Side-chain changes in a nanobody designed against Ync

The target was Ync, from Pseudomonadota: MAFADVYKKQVALLLRVLPFVTDEECFALKGGTAINLFVRDMPRLSVDIDLTYVPVAPRAESLADIDAAMKRIVGKIEEKIPGAQVHETQKEGAIVKLVVRSQNVQIKIEVTPVLRGCVGVLAAC

The starting nanobody, numbered sequentially along its chain, was: QVQLVESGGGLVQAGGSLRLSCAASGRLLQFFIFGWFRQAPGKEREFVAAITWSGGSTYYADSVKGRFTISRDNAKNTVYLQMNSLKPEDTAVYYCAAILDLGGGITVPELYFYWGQGTQVTVSS

All structures and binding effects described here were model predictions, and experiments might show otherwise.

The first round made the change R27L in CDR1, where arginine had packed on the target's Pro19, hydrogen-bonded to Thr22 and formed a salt bridge with Asp23. With leucine in place, the binder was predicted to bind worse, and the starting design remained the working design. Leu27 made no steady contact, probably because a shorter, nonpolar side chain could replace neither polar interaction.

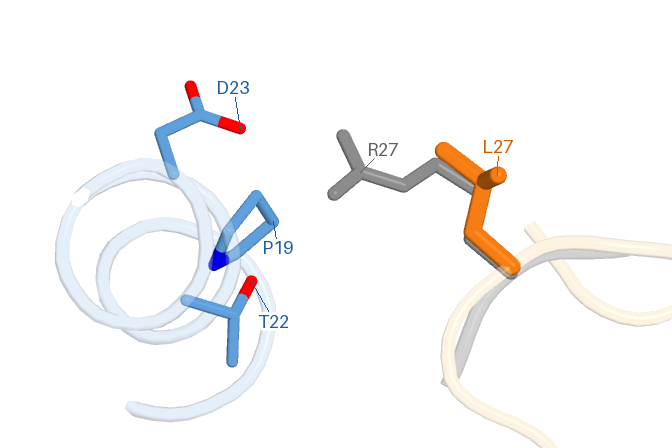
R27L beside the target's Pro19, Thr22 and Asp23, with the old side chain gray, the new one orange and target residues blue. In every panel, a dashed line is a polar contact in that particular model; some don't hold up in repeat predictions, and the text doesn't count them.

The second round combined L28I in CDR1 with D101I and L111F in CDR3. Leu28 had lain against the target's Leu18 and Pro19, Asp101 had grazed Ile35, and Leu111 had touched Ala4 and Tyr7. The variant was expected to bind less tightly and was set aside. Ile28 kept both contacts, Ile101 had no steady partner, and Phe111 met the target's Phe3 and Tyr7, with a backbone hydrogen bond to the latter. The pose shifted and the binder's Glu110 lost its backbone bond to target Lys8, but no single change could be blamed.

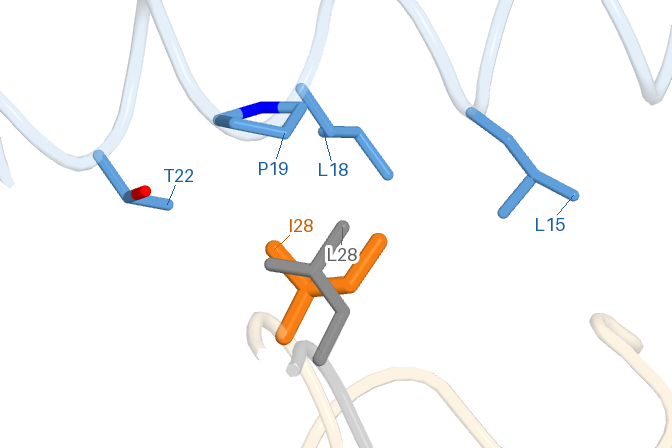
L28I with the target's Leu15, Leu18, Pro19 and Thr22.

The third round tried F113Q in CDR3, where phenylalanine had covered the target's Lys8, Val11, Ala12 and Leu15. Predicted engagement intensified, and the variant became the working design. Gln113 packed only on Val11. The binder's Leu28 gained target Thr22 and Leu102 gained Leu14, while Glu110, Leu111 and Tyr114 each lost a contact. These exchanges did not readily explain the gain, although removing the ring may have let the loops settle differently.

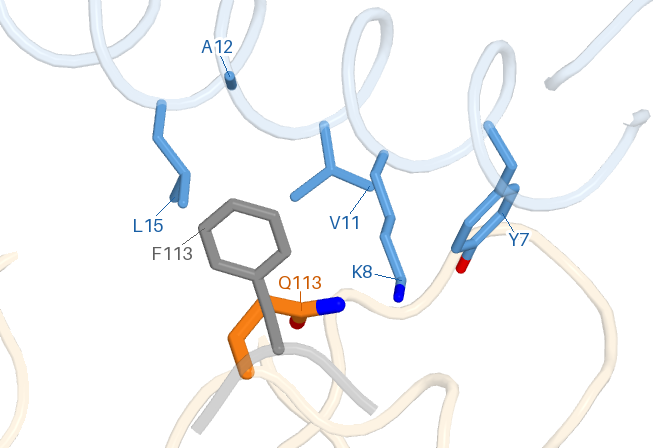
F113Q with the target's Tyr7, Lys8, Val11, Ala12 and Leu15.

The fourth round introduced R27Y, replacing the arginine that rested on the target's Pro19 and paired with Asp23. According to the prediction, this made the binder far worse at holding the target, and arginine stayed. Tyr27, like leucine, found no steady contact, which suggested that the site needed a positive charge on a long, flexible chain.

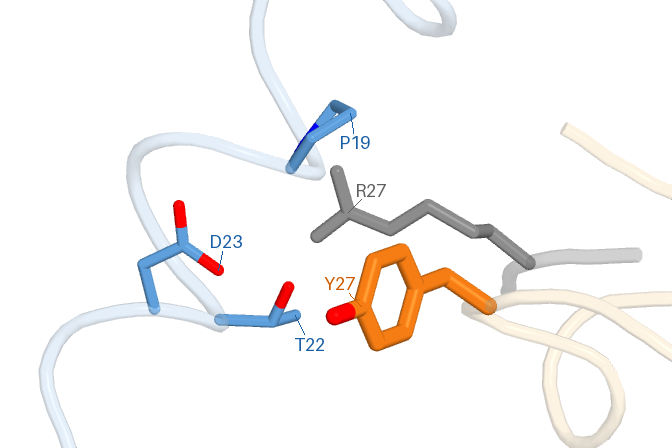
R27Y with the target's Pro19, Thr22 and Asp23.

The fifth round tested L28I alone, at a leucine now touching the target's Leu18, Pro19 and Thr22. Modelled binding was about the same, and the change was not adopted. Ile28 kept Leu18 and Pro19 but released Thr22, to which the binder's Arg27 regained a hydrogen bond. Either isomer apparently suited this nonpolar patch of helix.

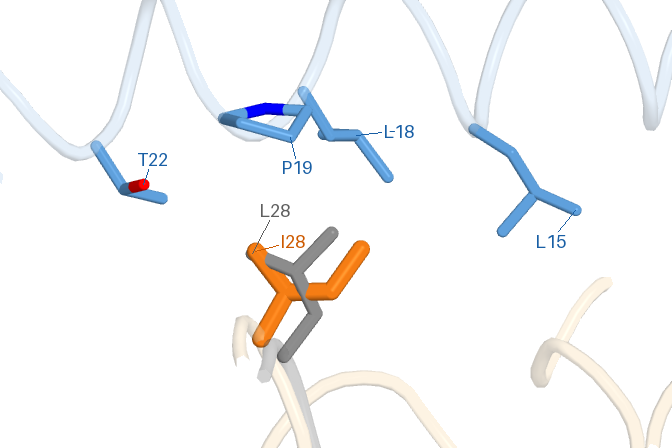
L28I with the target's Leu15, Leu18, Pro19 and Thr22.

The sixth round made L102S, L111M and Q113F in CDR3. Leu102 had packed on the target's Tyr7 and Leu14, Leu111 on Tyr7, and Gln113 on Val11. The variant was expected to bind less tightly than the working design and was dropped. Ser102 touched target Leu37, Met111 packed on Tyr7 and bonded to it through the backbone, and Phe113 recovered its former contacts. The binder's Tyr114 gained target Leu15 as Leu100 lost it. Restoring phenylalanine, earlier disfavored, was a plausible but unproven cause.

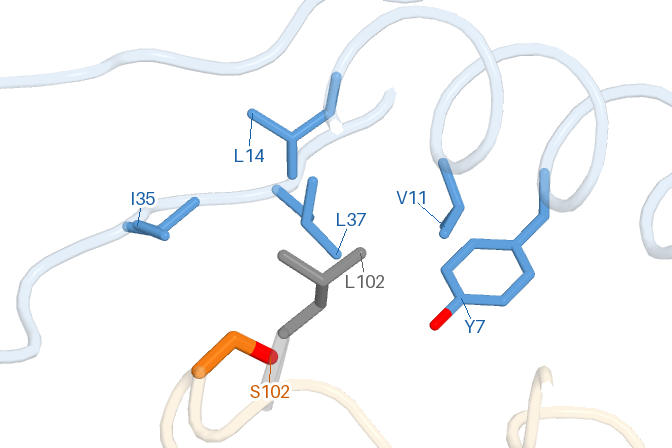
L102S with the target's Tyr7, Val11, Leu14, Ile35 and Leu37.

The seventh round joined F32P in CDR1 with L102I and Y114R in CDR3. Phe32 had rested on the target's Leu15, Leu102 on Tyr7 and Leu14, and Tyr114 had only brushed Leu15. Predicted engagement waned sharply, and none was kept. The binder could not be placed reliably, so its new contacts were unknown. Proline may have distorted CDR1, or arginine may have sat poorly near a hydrophobic surface.

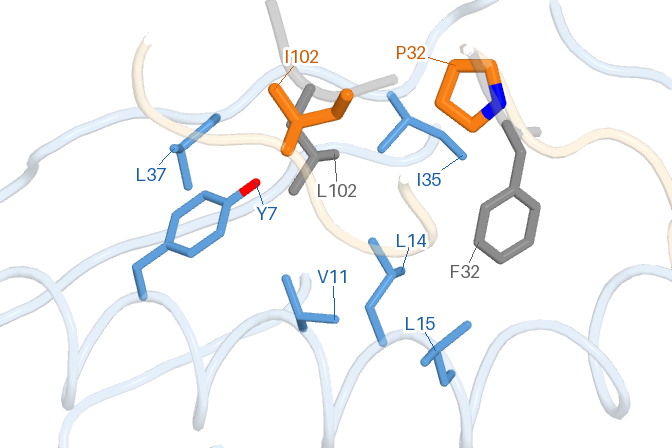
L102I and F32P laid onto the earlier design's pose, with the target's Tyr7, Val11, Leu14, Leu15, Ile35 and Leu37.

The eighth round made L100W in CDR3, where leucine had nestled among the target's Val11, Leu14 and Leu15. The prediction made this binder far worse at holding the target, and leucine was retained. No dependable pose emerged; the indole was probably too bulky to fit against the helix.

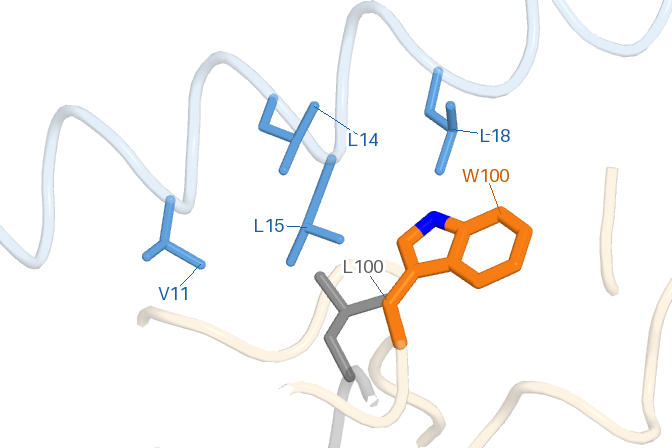
L100W with the target's Val11, Leu14, Leu15 and Leu18.

The ninth round tried F31T in CDR1. Phenylalanine had spanned the target's helical Leu18 and Thr22, strand residue Leu29 and loop residue Ile35. With threonine there, the binder was predicted to bind far worse, and the change was rejected. Its position on the target became uncertain, presumably because a small polar residue could not fill the space between these elements.

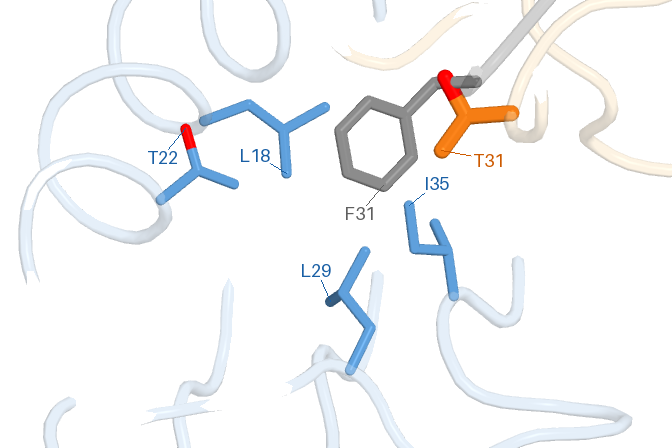
F31T with the target's Leu18, Thr22, Leu29 and Ile35.

The tenth round combined L28I, D101N and L102S. Leu28 had contacted the target's Leu18, Pro19 and Thr22, Asp101 had skimmed Ile35, and Leu102 had lain on Tyr7 and Leu14. The variant was expected to bind more tightly, and all three changes entered the working design. Ile28 kept Leu18 and Pro19, Asn101 packed on target Ala34 and formed a backbone-to-backbone hydrogen bond with Ile35, and Ser102 touched Leu37. The binder's Gln30 and Phe31 reached target Thr33, Gln30 with a backbone bond, while Leu100 lost Leu14 and Leu15. Closer pairing with the target's loop probably helped, although the individual contributions were not separated.

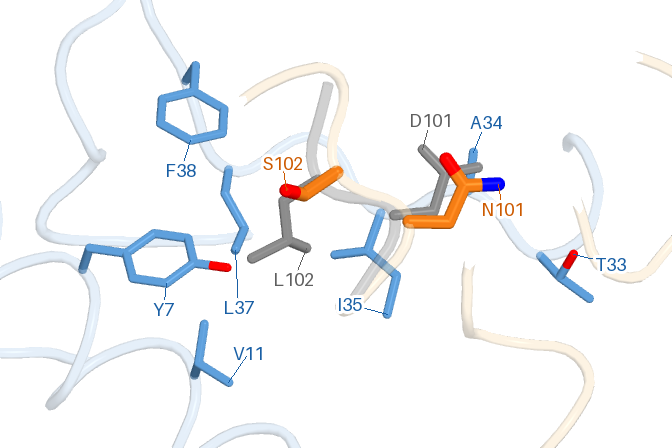
L102S and D101N with the target's Tyr7, Thr33, Ala34, Ile35, Leu37 and Phe38.

The eleventh round made S102W, at the serine lying against the target's Leu37. Modelled engagement weakened, so serine stayed. Trp102 kept Leu37 and both packed on and hydrogen-bonded to target Tyr7, and the binder's Leu100 regained Leu14. Asn101, however, lost target Ala34, hinting that the large ring disturbed the neighboring loop pairing.

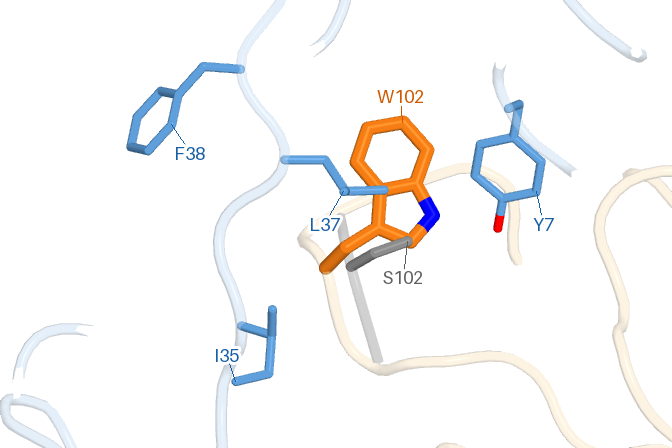
S102W with the target's Tyr7, Ile35, Leu37 and Phe38.

The twelfth round tested L111M alone. Leucine had packed on the target's Tyr7 and made a backbone hydrogen bond to it. According to the prediction, methionine made the binder better at holding the target, and it was carried forward. Met111 preserved both interactions and added target Phe3 and Phe38, while the binder's Leu100 traded Leu37 for Leu14. The flexible, sulfur-containing chain probably fitted among the aromatic rings better than branched leucine.

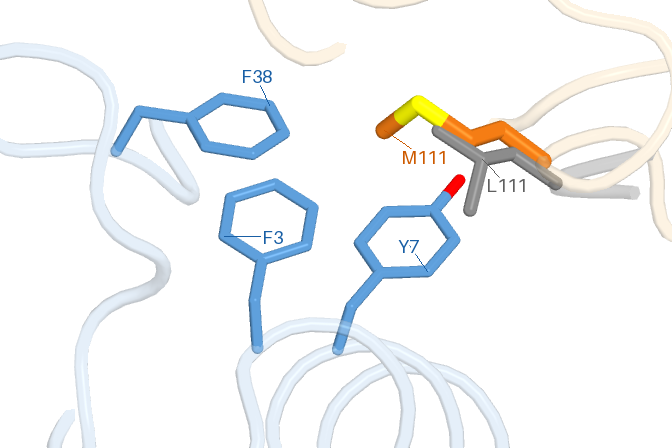
L111M with the target's Phe3, Tyr7 and Phe38.

The thirteenth round introduced E110D in CDR3, at a glutamate that now had no steady target contact. With aspartate in place, predicted binding was far worse, and glutamate was kept. Asp110 only grazed target Lys8, and the binder's Leu100 gained Ile35, but Met111 lost Phe3 and Phe38. Shortening the side chain may have altered the loop that positioned methionine.

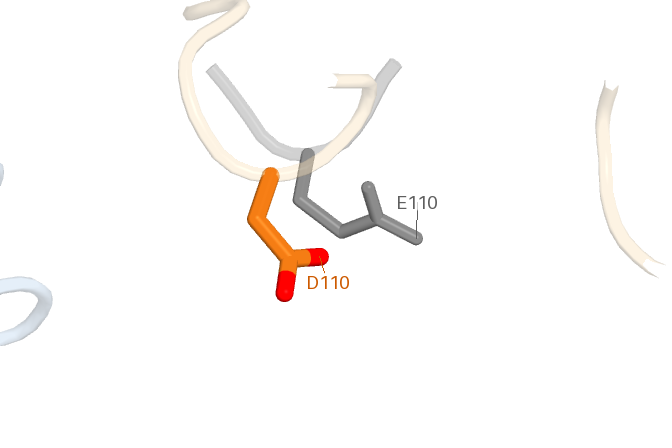
A close-up of E110D, with no target residue near enough to be drawn.

The fourteenth round tried N101Q, where asparagine had packed on the target's Ala34 and paired with the Ile35 backbone. The variant was expected to bind far less tightly and was discarded. Gln101 merely brushed target Thr33 and Ile35, and the binder's Gln30 lost its hold on Thr33. One extra methylene was apparently enough to disrupt this close fit.

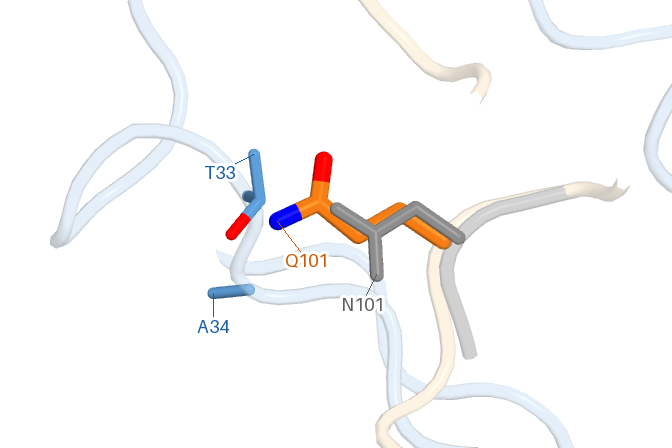
N101Q with the target's Thr33 and Ala34.

The fifteenth round brought together R27H, M111L and Q113M. Arg27 had engaged the target's Pro19 and Asp23, and Met111 had met Phe3, Tyr7 and Phe38. Gln113 by now hydrogen-bonded to target Tyr7 and touched Val11 and Leu15. Predicted engagement fell steeply, leaving the working design unchanged. His27 had no steady contact, Leu111 lost target Phe38, and Met113 retained only Val11, though the binder's Leu100 regained Leu37. The losses at positions 27 and 111 agreed with earlier single changes, but their shares were unknown.

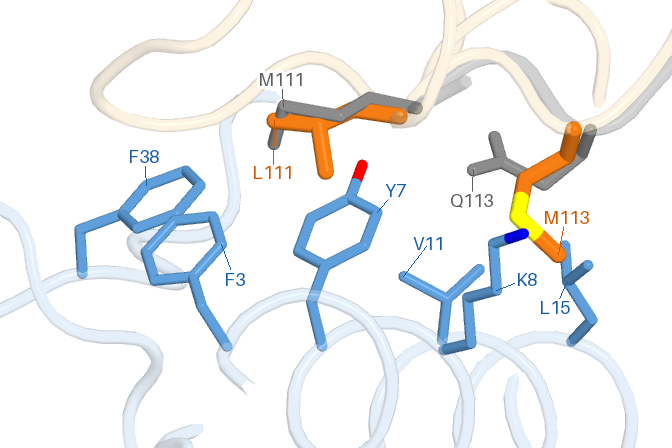
M111L and Q113M with the target's Phe3, Tyr7, Val11, Leu15 and Phe38.

The sixteenth round combined I28R with G103T and Y114I in CDR3. Ile28 had packed on the target's Leu15, Leu18 and Pro19, Gly103 had lightly touched Phe38, and Tyr114 had rested on Leu15. The prediction left the binder far worse at holding the target, and the changes were dropped. No trustworthy pose was obtained. A charge on the nonpolar patch, lost glycine flexibility or the missing tyrosine ring could each have contributed.

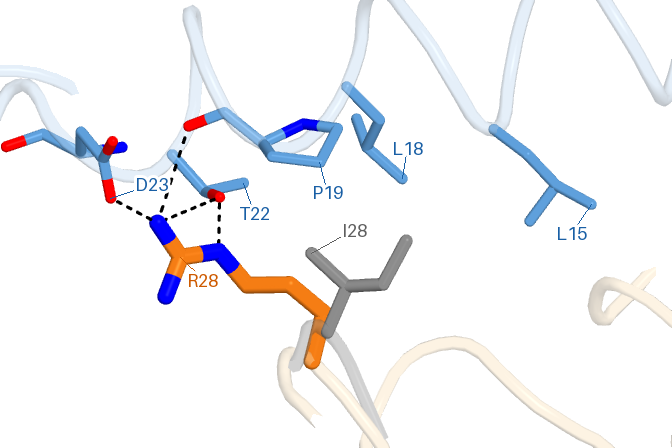
I28R with the target's Leu15, Leu18, Pro19, Thr22 and Asp23.

The best design overall came from the twelfth round and carried L28I, D101N, L102S, L111M and F113Q. It had a confidently modelled interface and was predicted to bind far better than the start.

Its sequence was: QVQLVESGGGLVQAGGSLRLSCAASGRILQFFIFGWFRQAPGKEREFVAAITWSGGSTYYADSVKGRFTISRDNAKNTVYLQMNSLKPEDTAVYYCAAILNSGGGITVPEMYQYWGQGTQVTVSS

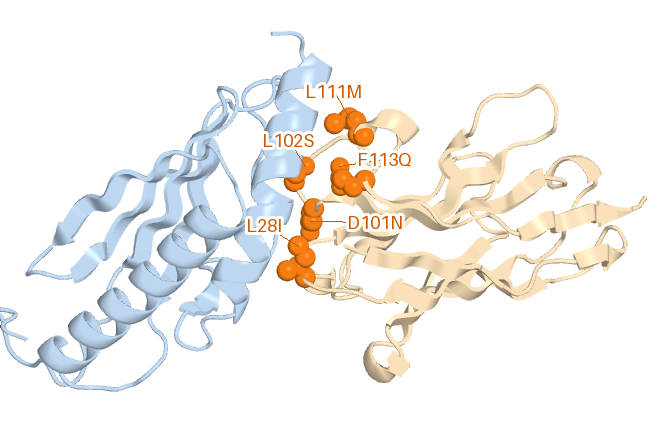
The final complex, with the target pale blue, the binder pale orange and side chains differing from the start as orange spheres.

Against Ync, the predictions favored covering a largely hydrophobic helical face while pairing with the adjacent loop. In CDR1, they favored Arg27 opposite target Asp23, leucine or isoleucine at position 28 over Leu18 and Pro19, and the ring of Phe31 between helix, strand and loop. In CDR3, they favored a moderately sized Leu100 against the helix, compact polar Asn101 and Ser102 together along target Ala34 to Leu37, flexible Met111 among Phe3, Tyr7 and Phe38, and glutamine over phenylalanine at position 113. They disfavored replacing Arg27, shrinking Phe31, placing tryptophan at position 100 or 102, lengthening Asn101, and shortening Glu110, even though that residue made no steady contact with the target.